A proline set between a glycine and a pair of phenylalanines was the landmark of this site, a patch of loops on a bacterial intradiol ring-cleavage dioxygenase. No assay was involved: every structure and outcome here came from a computational prediction.

Target sequence: MREPALAQAPLAATPECHDGDTATVRQTEGPFFKPSSPERAELIEPGMAGQPIELVGFVLARACRPVANALVDLWQADANGDYDNSGFRLRGHVRADTEGRYRFRTVVPGAYEGRTRHFHVKVAPPAGRLLTTQLYFPGEPKNARDGLFRKELLIRTAKNEGWLAGRFDFVLDMR

Starting binder, a 65-residue minibinder: RSEKIEKIFEKFEKEFEKAMESFEEEFEEFKENGDEEMIELLIKAYEASFKQFLKKFFKELKKYL

Backbone model:
Amino acid sequence: MREPALAQAPLAATPECHDGDTATVRQTEGPFFKPSSPERAELIEPGMAGQPIELVGFVLARACRPVANALVDLWQADANGDYDNSGFRLRGHVRADTEGRYRFRTVVPGAYEGRTRHFHVKVAPPAGRLLTTQLYFPGEPKNARDGLFRKELLIRTAKNEGWLAGRFDFVLDMR
Amino acid sequence: RSEKIEKIFEKFEKEFEKAMESFEEEFEEFKENGDEEMIELLIKAYEASFKQFLKKFFKELKKYL
Repeated sequence: MREPALAQAPLAATPECHDGDTATVRQTEGPFFKPSSPERAELIEPGMAGQPIELVGFVLARACRPVANALVDLWQADANGDYDNSGFRLRGHVRADTEGRYRFRTVVPGAYEGRTRHFHVKVAPPAGRLLTTQLYFPGEPKNARDGLFRKELLIRTAKNEGWLAGRFDFVLDMR
Repeated sequence: RSEKIEKIFEKFEKEFEKAMESFEEEFEEFKENGDEEMIELLIKAYEASFKQFLKKFFKELKKYL
């Protein structure tokens, strides 16, 4: 039988959480973060360039316990590697649902000098420490040349009829 | 100097100032925690970011040559 694909179901009812013993590694915020992003999961605008991707996953505590209502705040460069520092294009936040599920629809960010393609993300439980980290893409040649790259932060991707389906589960260092 | 060129300089100056404030905040946090590895990664990240800032800034200015 086919493995459940991201395209056929939004997320599995219970994630395979063998990584629930290891908290997601922290990374730098960098200079492009802007507070007060709009609350929205849909970041693509009409006519926007880039490969569409639906990024989904869970926010978990240790032992794979879902973190309901967790904040997930995403920001990224556009397909050309440029950030919108004047506005909020390709910036937004969501709250995970009661099962800890989150979703964004966006484009694959462009690389720029010294940096492989990446998302920036902040993840916080309703009460507790904020995680700041970055997510990376498999198969990118620049991954080997980017000193910030961590394989533990790779998104799992699959093609889905003109979109990429991306999956990453965050494990917060909390019980 | 034209109003458009002045706005390009102002935007760059604001972005640079914000970047330096962000750098200082992260640097102080990692230093307080004794996290030398994160300090090295921070420097690499900001070096890449400042190179991108300069590229964008000069590209904008060249439109008015």

The binder laid two helices across the site. The first followed the target loop from Arg26 to Phe33, which held that proline, Pro31. The second met the same loop and also reached the target's Gly81, Asp82, Tyr112 to Arg115, Leu148 and Arg150. A script chose the changes, making each variant from the running best.

## Variant 1: S22D, E37Y, L41Y

Binder Ser22 grazed the target's Gly30 and Pro31, while on the second helix Glu37 formed a salt bridge with Arg150 and Leu41 rested on Leu148. The variant scored below the starting design. Asp22 only brushed Pro31, Tyr37 hydrogen-bonded to target Arg26, and Tyr41 stayed on Leu148. Losing the salt bridge may have mattered, but the three changes could not be separated.

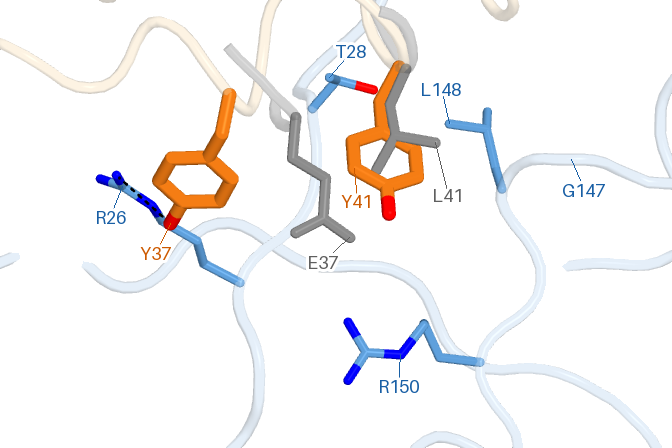
L41Y and E37Y near target Arg26, Leu148 and Arg150, with old side chains gray, new ones orange and target residues blue. In every panel, a dashed line is a polar contact in that particular model; some don't hold up in repeat predictions, and the text doesn't count them.

## Variant 2: E26R, K44R, S49A

Binder Glu26, on the first helix, lay against the target's Thr28 and Glu29 and hydrogen-bonded to the backbone of Glu29 and Gly30. Lys44 skimmed Gly147 and Leu148, and Ser49 sat on Pro31 and Phe32. Together the changes were predicted to be very harmful, and the binder could not be placed reliably. E26R was the natural suspect, since a carboxylate accepts hydrogen bonds from backbone NH groups and arginine cannot, though it was not tested alone.

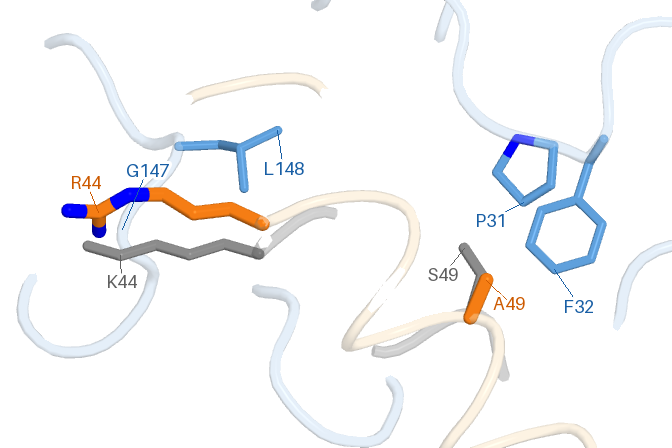
S49A and K44R with target Pro31, Phe32, Gly147 and Leu148.

## Variant 3: L42N

Leu42, on the binder's second helix, covered target Thr28. With asparagine there, the design scored below the running best. Asn42 hardly reached Thr28, and binder Phe30 lost its contact with target Arg26. A shorter, polar side chain probably made a poor partner for the threonine's methyl group.

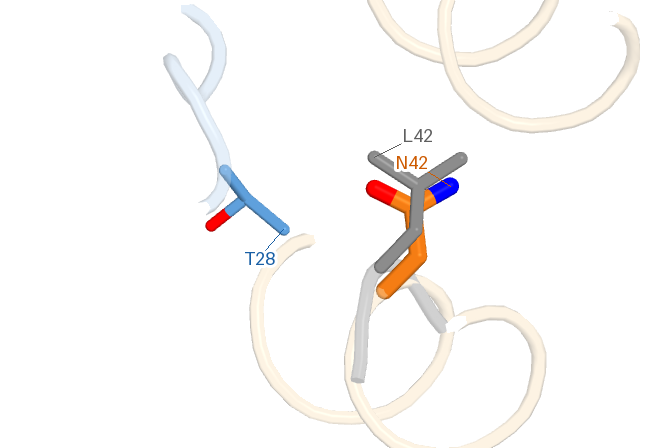
L42N beside target Thr28.

## Variant 4: E26Q, N33Q, Q52F

These changes replaced the binder's backbone-binding Glu26, its Asn33, which had no regular partner on the target, and its Gln52, which leaned on Tyr112 and hydrogen-bonded to Asp82 and the Gly81 backbone. The combination was predicted to be harmful. Gln26 kept the backbone bonds but lost the packing against Thr28 and Glu29, and Gln33 bonded to target Arg26. Phe52 lay against Gly81 and Tyr112 without hydrogen bonds. Either the lost charge at 26 or the lost polarity at 52 could have been responsible.

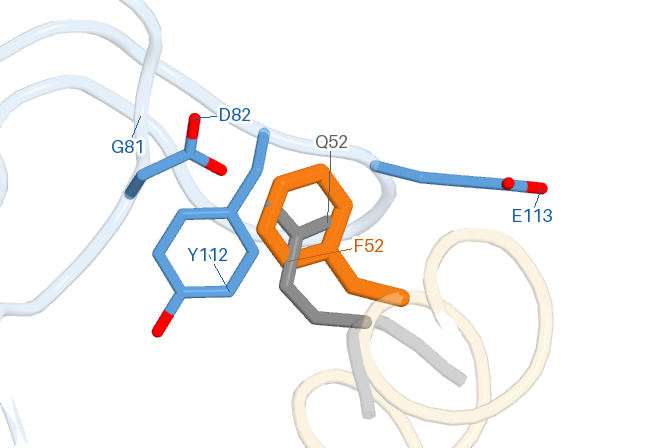
Q52F among target Gly81, Asp82, Tyr112 and Glu113.

## Variant 5: K11E, E26R, K55R

Binder Lys11 just reached target Ser86, Glu26 held the backbone of Glu29 and Gly30, and Lys55 had no lasting contact. This variant scored far below the running best, with no dependable placement on the target. Arg26 in the binder had now accompanied that result twice, with different companions, which strengthened the inference that this loop needed a hydrogen-bond acceptor facing it.

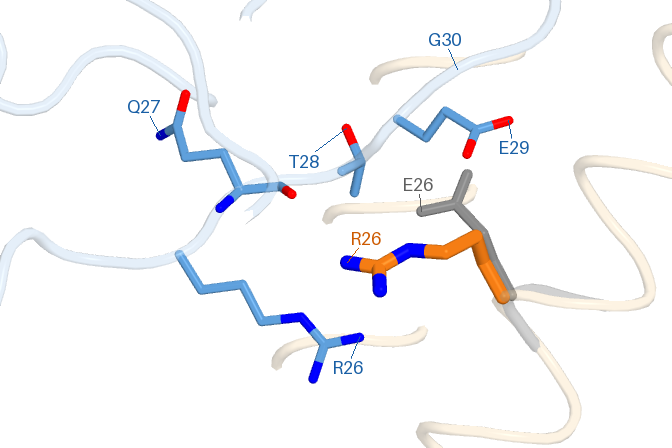
E26R, with the variant laid onto the earlier design's pose, beside target Arg26 through Gly30.

## Variant 6: E25K, Q52H

Glu25, on the binder's first helix, did not engage the target, whereas Gln52 touched Gly81, Asp82 and Tyr112. The pair scored above the starting design and became the running best. Lys25 was equally unengaged, and His52 kept only the packing against Tyr112, while a few contacts elsewhere faded. The contacts did not explain the gain. A flat, polar ring might have suited the tyrosine, or the charge reversal at 25 might have helped the helix.

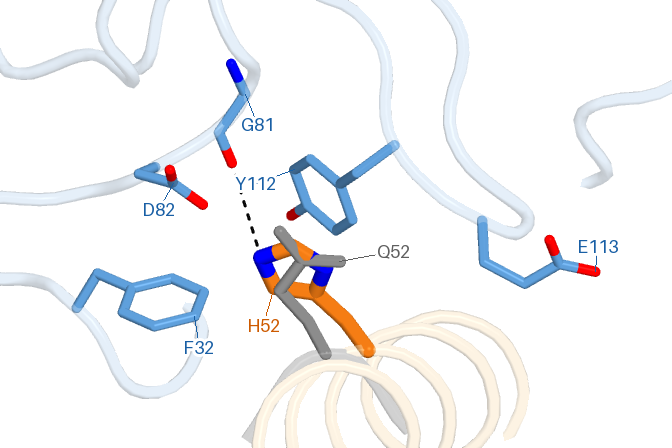
Q52H with target Phe32, Gly81, Asp82, Tyr112 and Glu113.

## Variant 7: K63E

Lys63 sat near the end of the binder's second helix, clear of the target. Reversing its charge was predicted to be harmless but no advance, and the change was not kept. Glu63 found no partner either, so the position was probably too remote to matter.

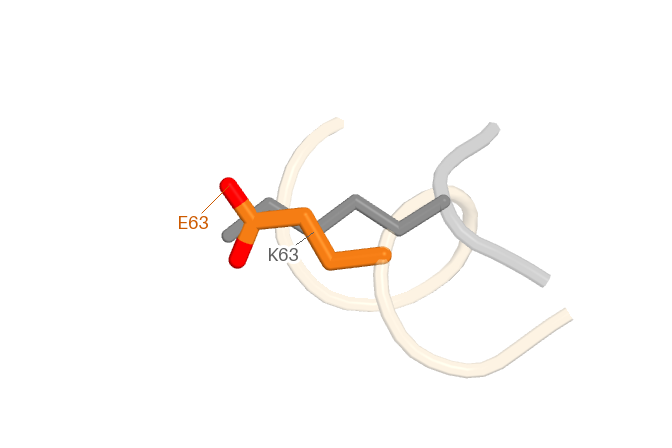
K63E, with no target residue close enough to be drawn.

## Variant 8: K51N

Binder Lys51 lay along target Glu113. The asparagine variant scored about level with the running best, which stayed in place. Asn51 no longer reached the glutamate, suggesting that this contact contributed little at that stage.

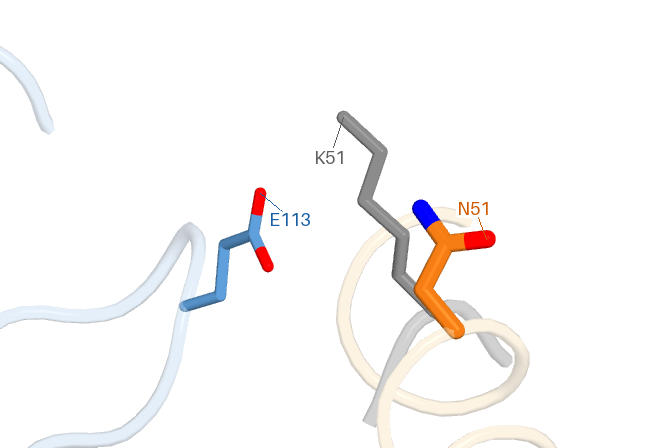
K51N next to target Glu113.

## Variant 9: L41I, F53Y

On the binder's second helix, Leu41 touched the target's Leu148, and Phe53 covered Pro31 and Phe32. The prediction for this pair was strongly harmful. Ile41 still met Leu148, but Tyr53 kept only Phe32, and binder Met38 and Lys44 slipped off target Arg26 and Gly147. The added hydroxyl may have been awkward in so nonpolar a spot, although this variant could not apportion the loss.

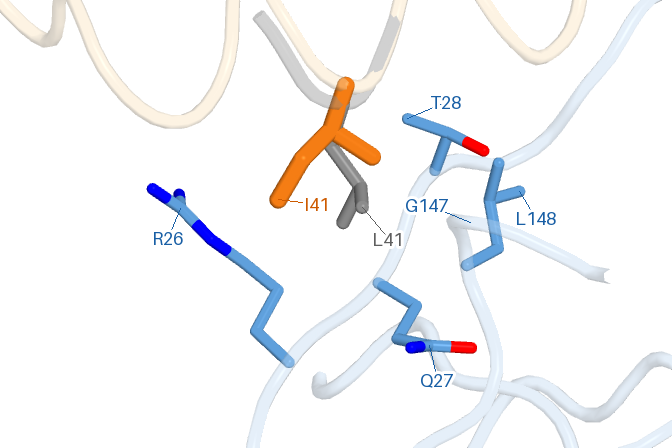
L41I with target Arg26, Gln27, Thr28, Gly147 and Leu148.

## Variant 10: A48P

Ala48, midway along the binder's second helix, fitted against target Gly114 and Arg115. Proline scored below it. Pro48 retained both contacts, but binder Phe53 came away from Pro31. Proline lacks the backbone NH that a helix needs, so a local distortion was the likely cost.

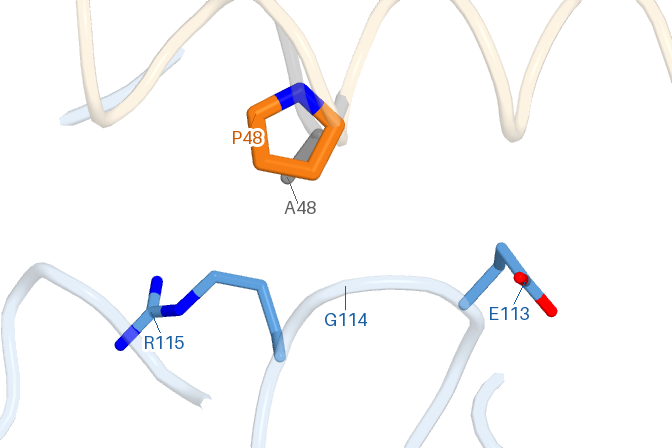
A48P against target Glu113, Gly114 and Arg115.

## Variant 11: A45D, S49P

These small binder residues stood one turn apart, Ala45 against target Leu148 and Ser49 against Pro31. Replacing both left the design scoring far below the running best. Yet Asp45 gained hydrogen bonds to Thr28 and the Gly30 backbone and a salt bridge with Arg115, and Pro49 touched Pro31 and Phe32. The price of burying a charge, or of another mid-helix proline, presumably outweighed these attractive contacts.

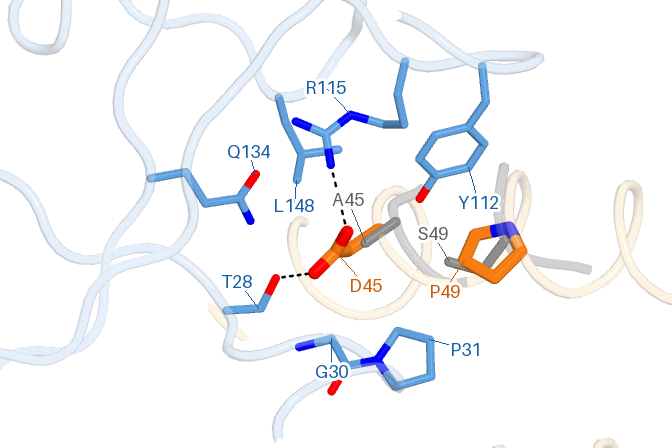
A45D and S49P among target Thr28, Gly30, Pro31, Arg115 and Leu148.

## Variant 12: H52I

Binder His52 rested against target Tyr112, near Gly81 and Asp82. Isoleucine was predicted to be very harmful here. Ile52 still touched Tyr112, but binder Ala48 lost Gly114. A branched, purely nonpolar side chain probably fitted this partly polar corner badly. Glutamine and histidine, both of which had served in a running best, were flat-ended and able to hydrogen-bond.

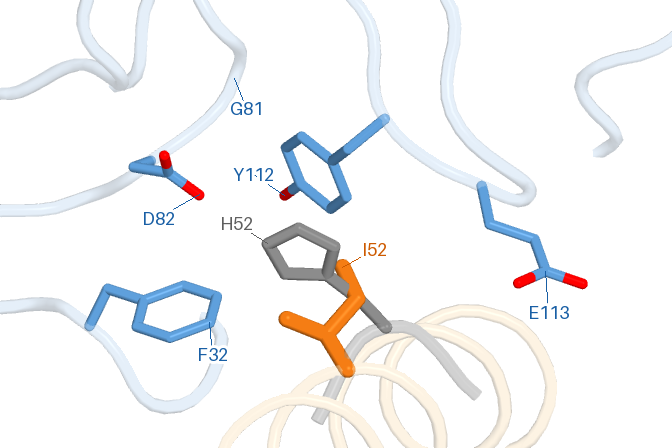
H52I with target Phe32, Gly81, Asp82, Tyr112 and Glu113.

## Variant 13: K44L, K55N, K59R

Three lysines on the binder's second helix changed. In the running best, Lys44 touched target Gly147, Lys55 formed a salt bridge with Glu113, and Lys59 had no settled partner. The set was predicted to be helpful, and all three changes were carried forward. Leu44 stayed on Gly147, Asn55 hydrogen-bonded to Glu113, and Arg59 took over a salt bridge with Asp82 from binder Lys56. Nonpolar cover for the glycine and arginine's broader grip on a carboxylate were both plausible benefits, but neither was isolated.

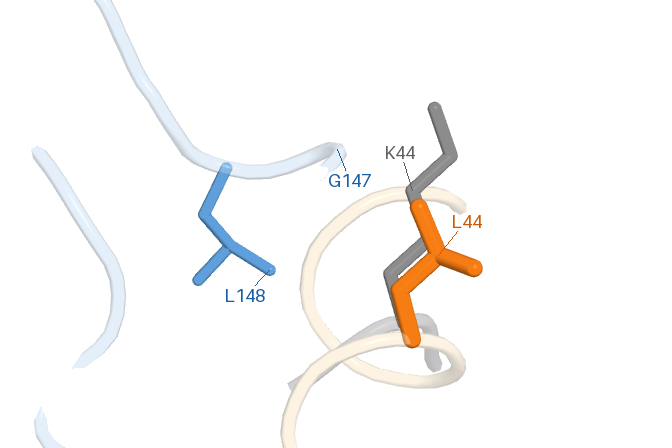
K44L beside target Gly147 and Leu148.

## Variant 14: E15Y, A45Q, H52I

Glu15, on the binder's first helix, hydrogen-bonded to target Asn85, and Ala45 touched Leu148. His52, besides meeting Tyr112, now bonded to the Gly81 backbone. The variant scored far below the new running best. Tyr15 and Ile52 kept their packing but lost the hydrogen bonds, and Gln45 reached Gly30 as well as Leu148. The links from binder Asn55 to Glu113 and Arg59 to Asp82 also disappeared. H52I had been costly by itself, so the other two changes could not be judged.

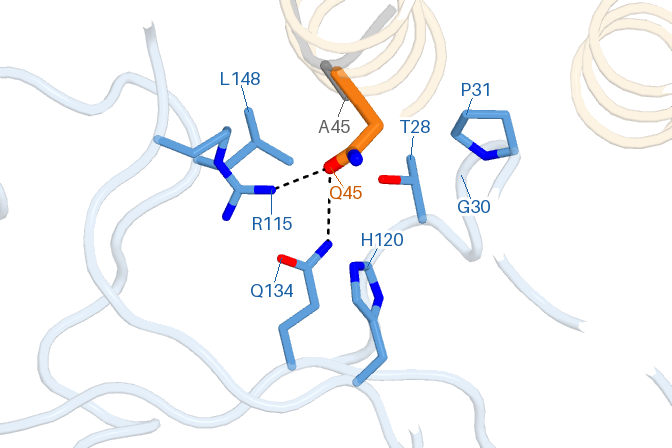
A45Q among target Thr28, Gly30, Pro31, Arg115 and Leu148.

## Variant 15: A45W, R59H

Binder Ala45 was tucked against target Leu148, and Arg59 paired with Asp82. These changes were predicted to be severely harmful, leaving the binder's position uncertain. Earlier designs had docked without Arg59, so crowding by the tryptophan seemed the likelier cause. All three larger residues tried at 45 had come with large losses, though always alongside other changes.

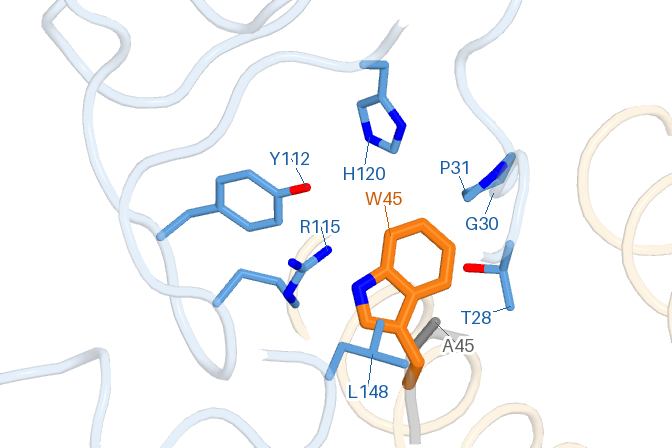
A45W with target Thr28, Gly30, Pro31, Tyr112, Arg115 and Leu148.

## Variant 16: D35E, L42V

Asp35, in the loop between the binder's helices, made glancing contact with target Arg26, and Leu42 lay on Thr28. The pair scored much the same as the running best and was not adopted. Glu35 formed a salt bridge with Arg26, Val42 kept Thr28, and binder Ala19 and Ser22 settled onto Pro31. Set beside L42N, this suggested that position 42 needed nonpolar character more than length.

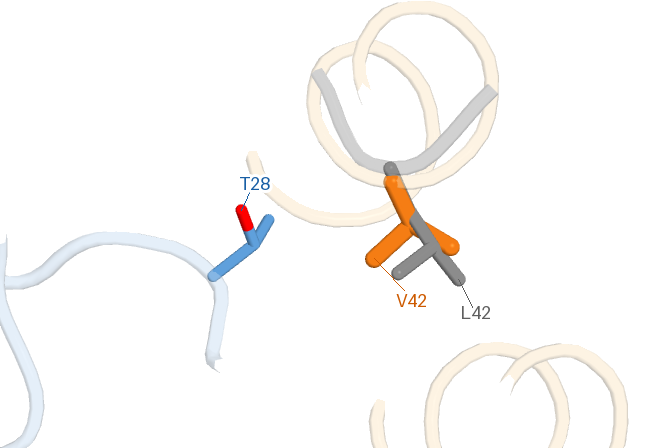
L42V beside target Thr28.

## Variant 17: F53L

Binder Phe53 spanned the target's Pro31 and Phe32. Leucine scored above it, and this variant became the running best. Leu53 touched only Phe32, while Ala19 and Ser22 from the binder's first helix closed onto Pro31. The smaller side chain may have allowed a snugger fit, consistent with the poor showing of the Tyr53 variant. However, those same Pro31 contacts had appeared in the previous variant without a gain, so they were unlikely to be the whole explanation.

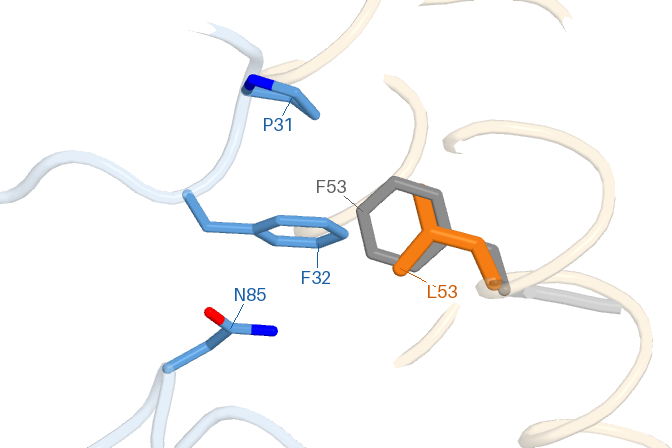
F53L with target Pro31, Phe32 and Asn85.

## Variant 18: L41I

Binder Leu41 by now only skirted the target's Thr28, Gly147, Leu148 and Arg150. Isoleucine was predicted to be harmless, with no real gain, and was not kept. Ile41 lay against Leu148. This tolerance pointed to F53Y as the main problem in variant 9, although the surrounding design had since changed.

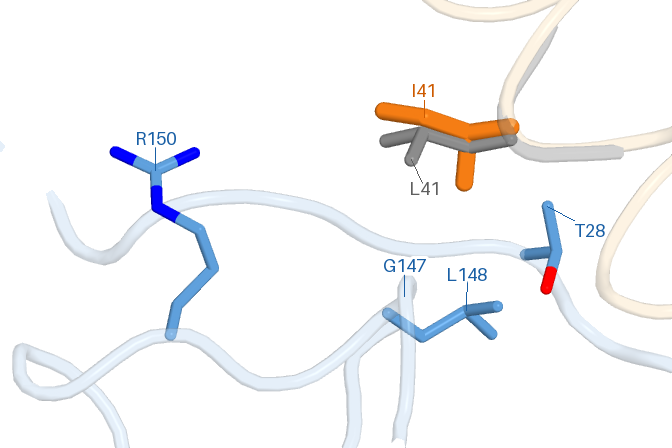
L41I with target Thr28, Gly147, Leu148 and Arg150.

## The final design

The overall best was variant 17, carrying E25K, K44L, Q52H, F53L, K55N and K59R. It scored far above the starting design, and its interface was predicted with confidence.

Final sequence: RSEKIEKIFEKFEKEFEKAMESFEKEFEEFKENGDEEMIELLILAYEASFKHLLNKFFRELKKYL

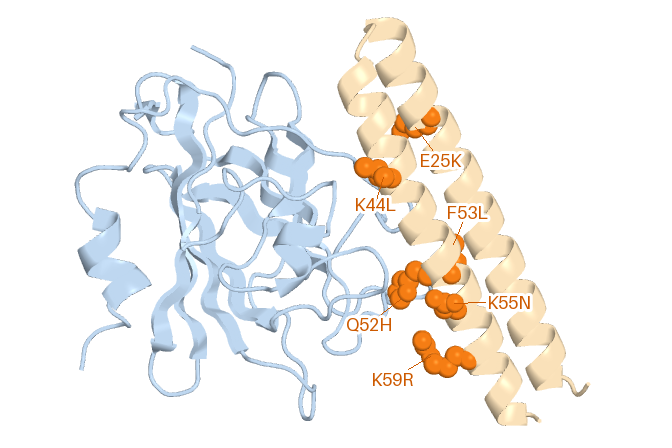
The final complex, with the target pale blue, the binder pale orange and side chains that differ from the start as orange spheres.

## What the target wanted

The predictions favored a binder that read the backbone of the target's Glu29 to Phe33 stretch while covering its nonpolar side chains. Binder Glu26 bonded to the backbone at Glu29 and Gly30, Tyr46 at Gly30, and Lys18 at Pro31 and Phe33, though the last two residues were never varied. Ala19, Ser22, Tyr46 and Ser49 surrounded Pro31, and on Phe32 leucine was preferred to phenylalanine at position 53.

Along the second helix, the predictions favored a nonpolar residue at 42 against target Thr28, and alanines at 45 and 48 against Leu148, Gly114 and Arg115. Position 41 accepted leucine or isoleucine. Position 52 did best in designs with histidine, which could both meet Tyr112 and bond to Gly81. Leu44, Asn55 and Arg59 helped as a group, facing target Gly147, Glu113 and Asp82.

The clearest things to avoid were isoleucine at 52, asparagine at 42 and proline within the second helix. Arginine at 26, larger residues at 45 and tyrosine at 53 also looked unfavorable, on the evidence of combined changes. Extra salt bridges and hydrogen bonds did not by themselves ensure better predicted binding.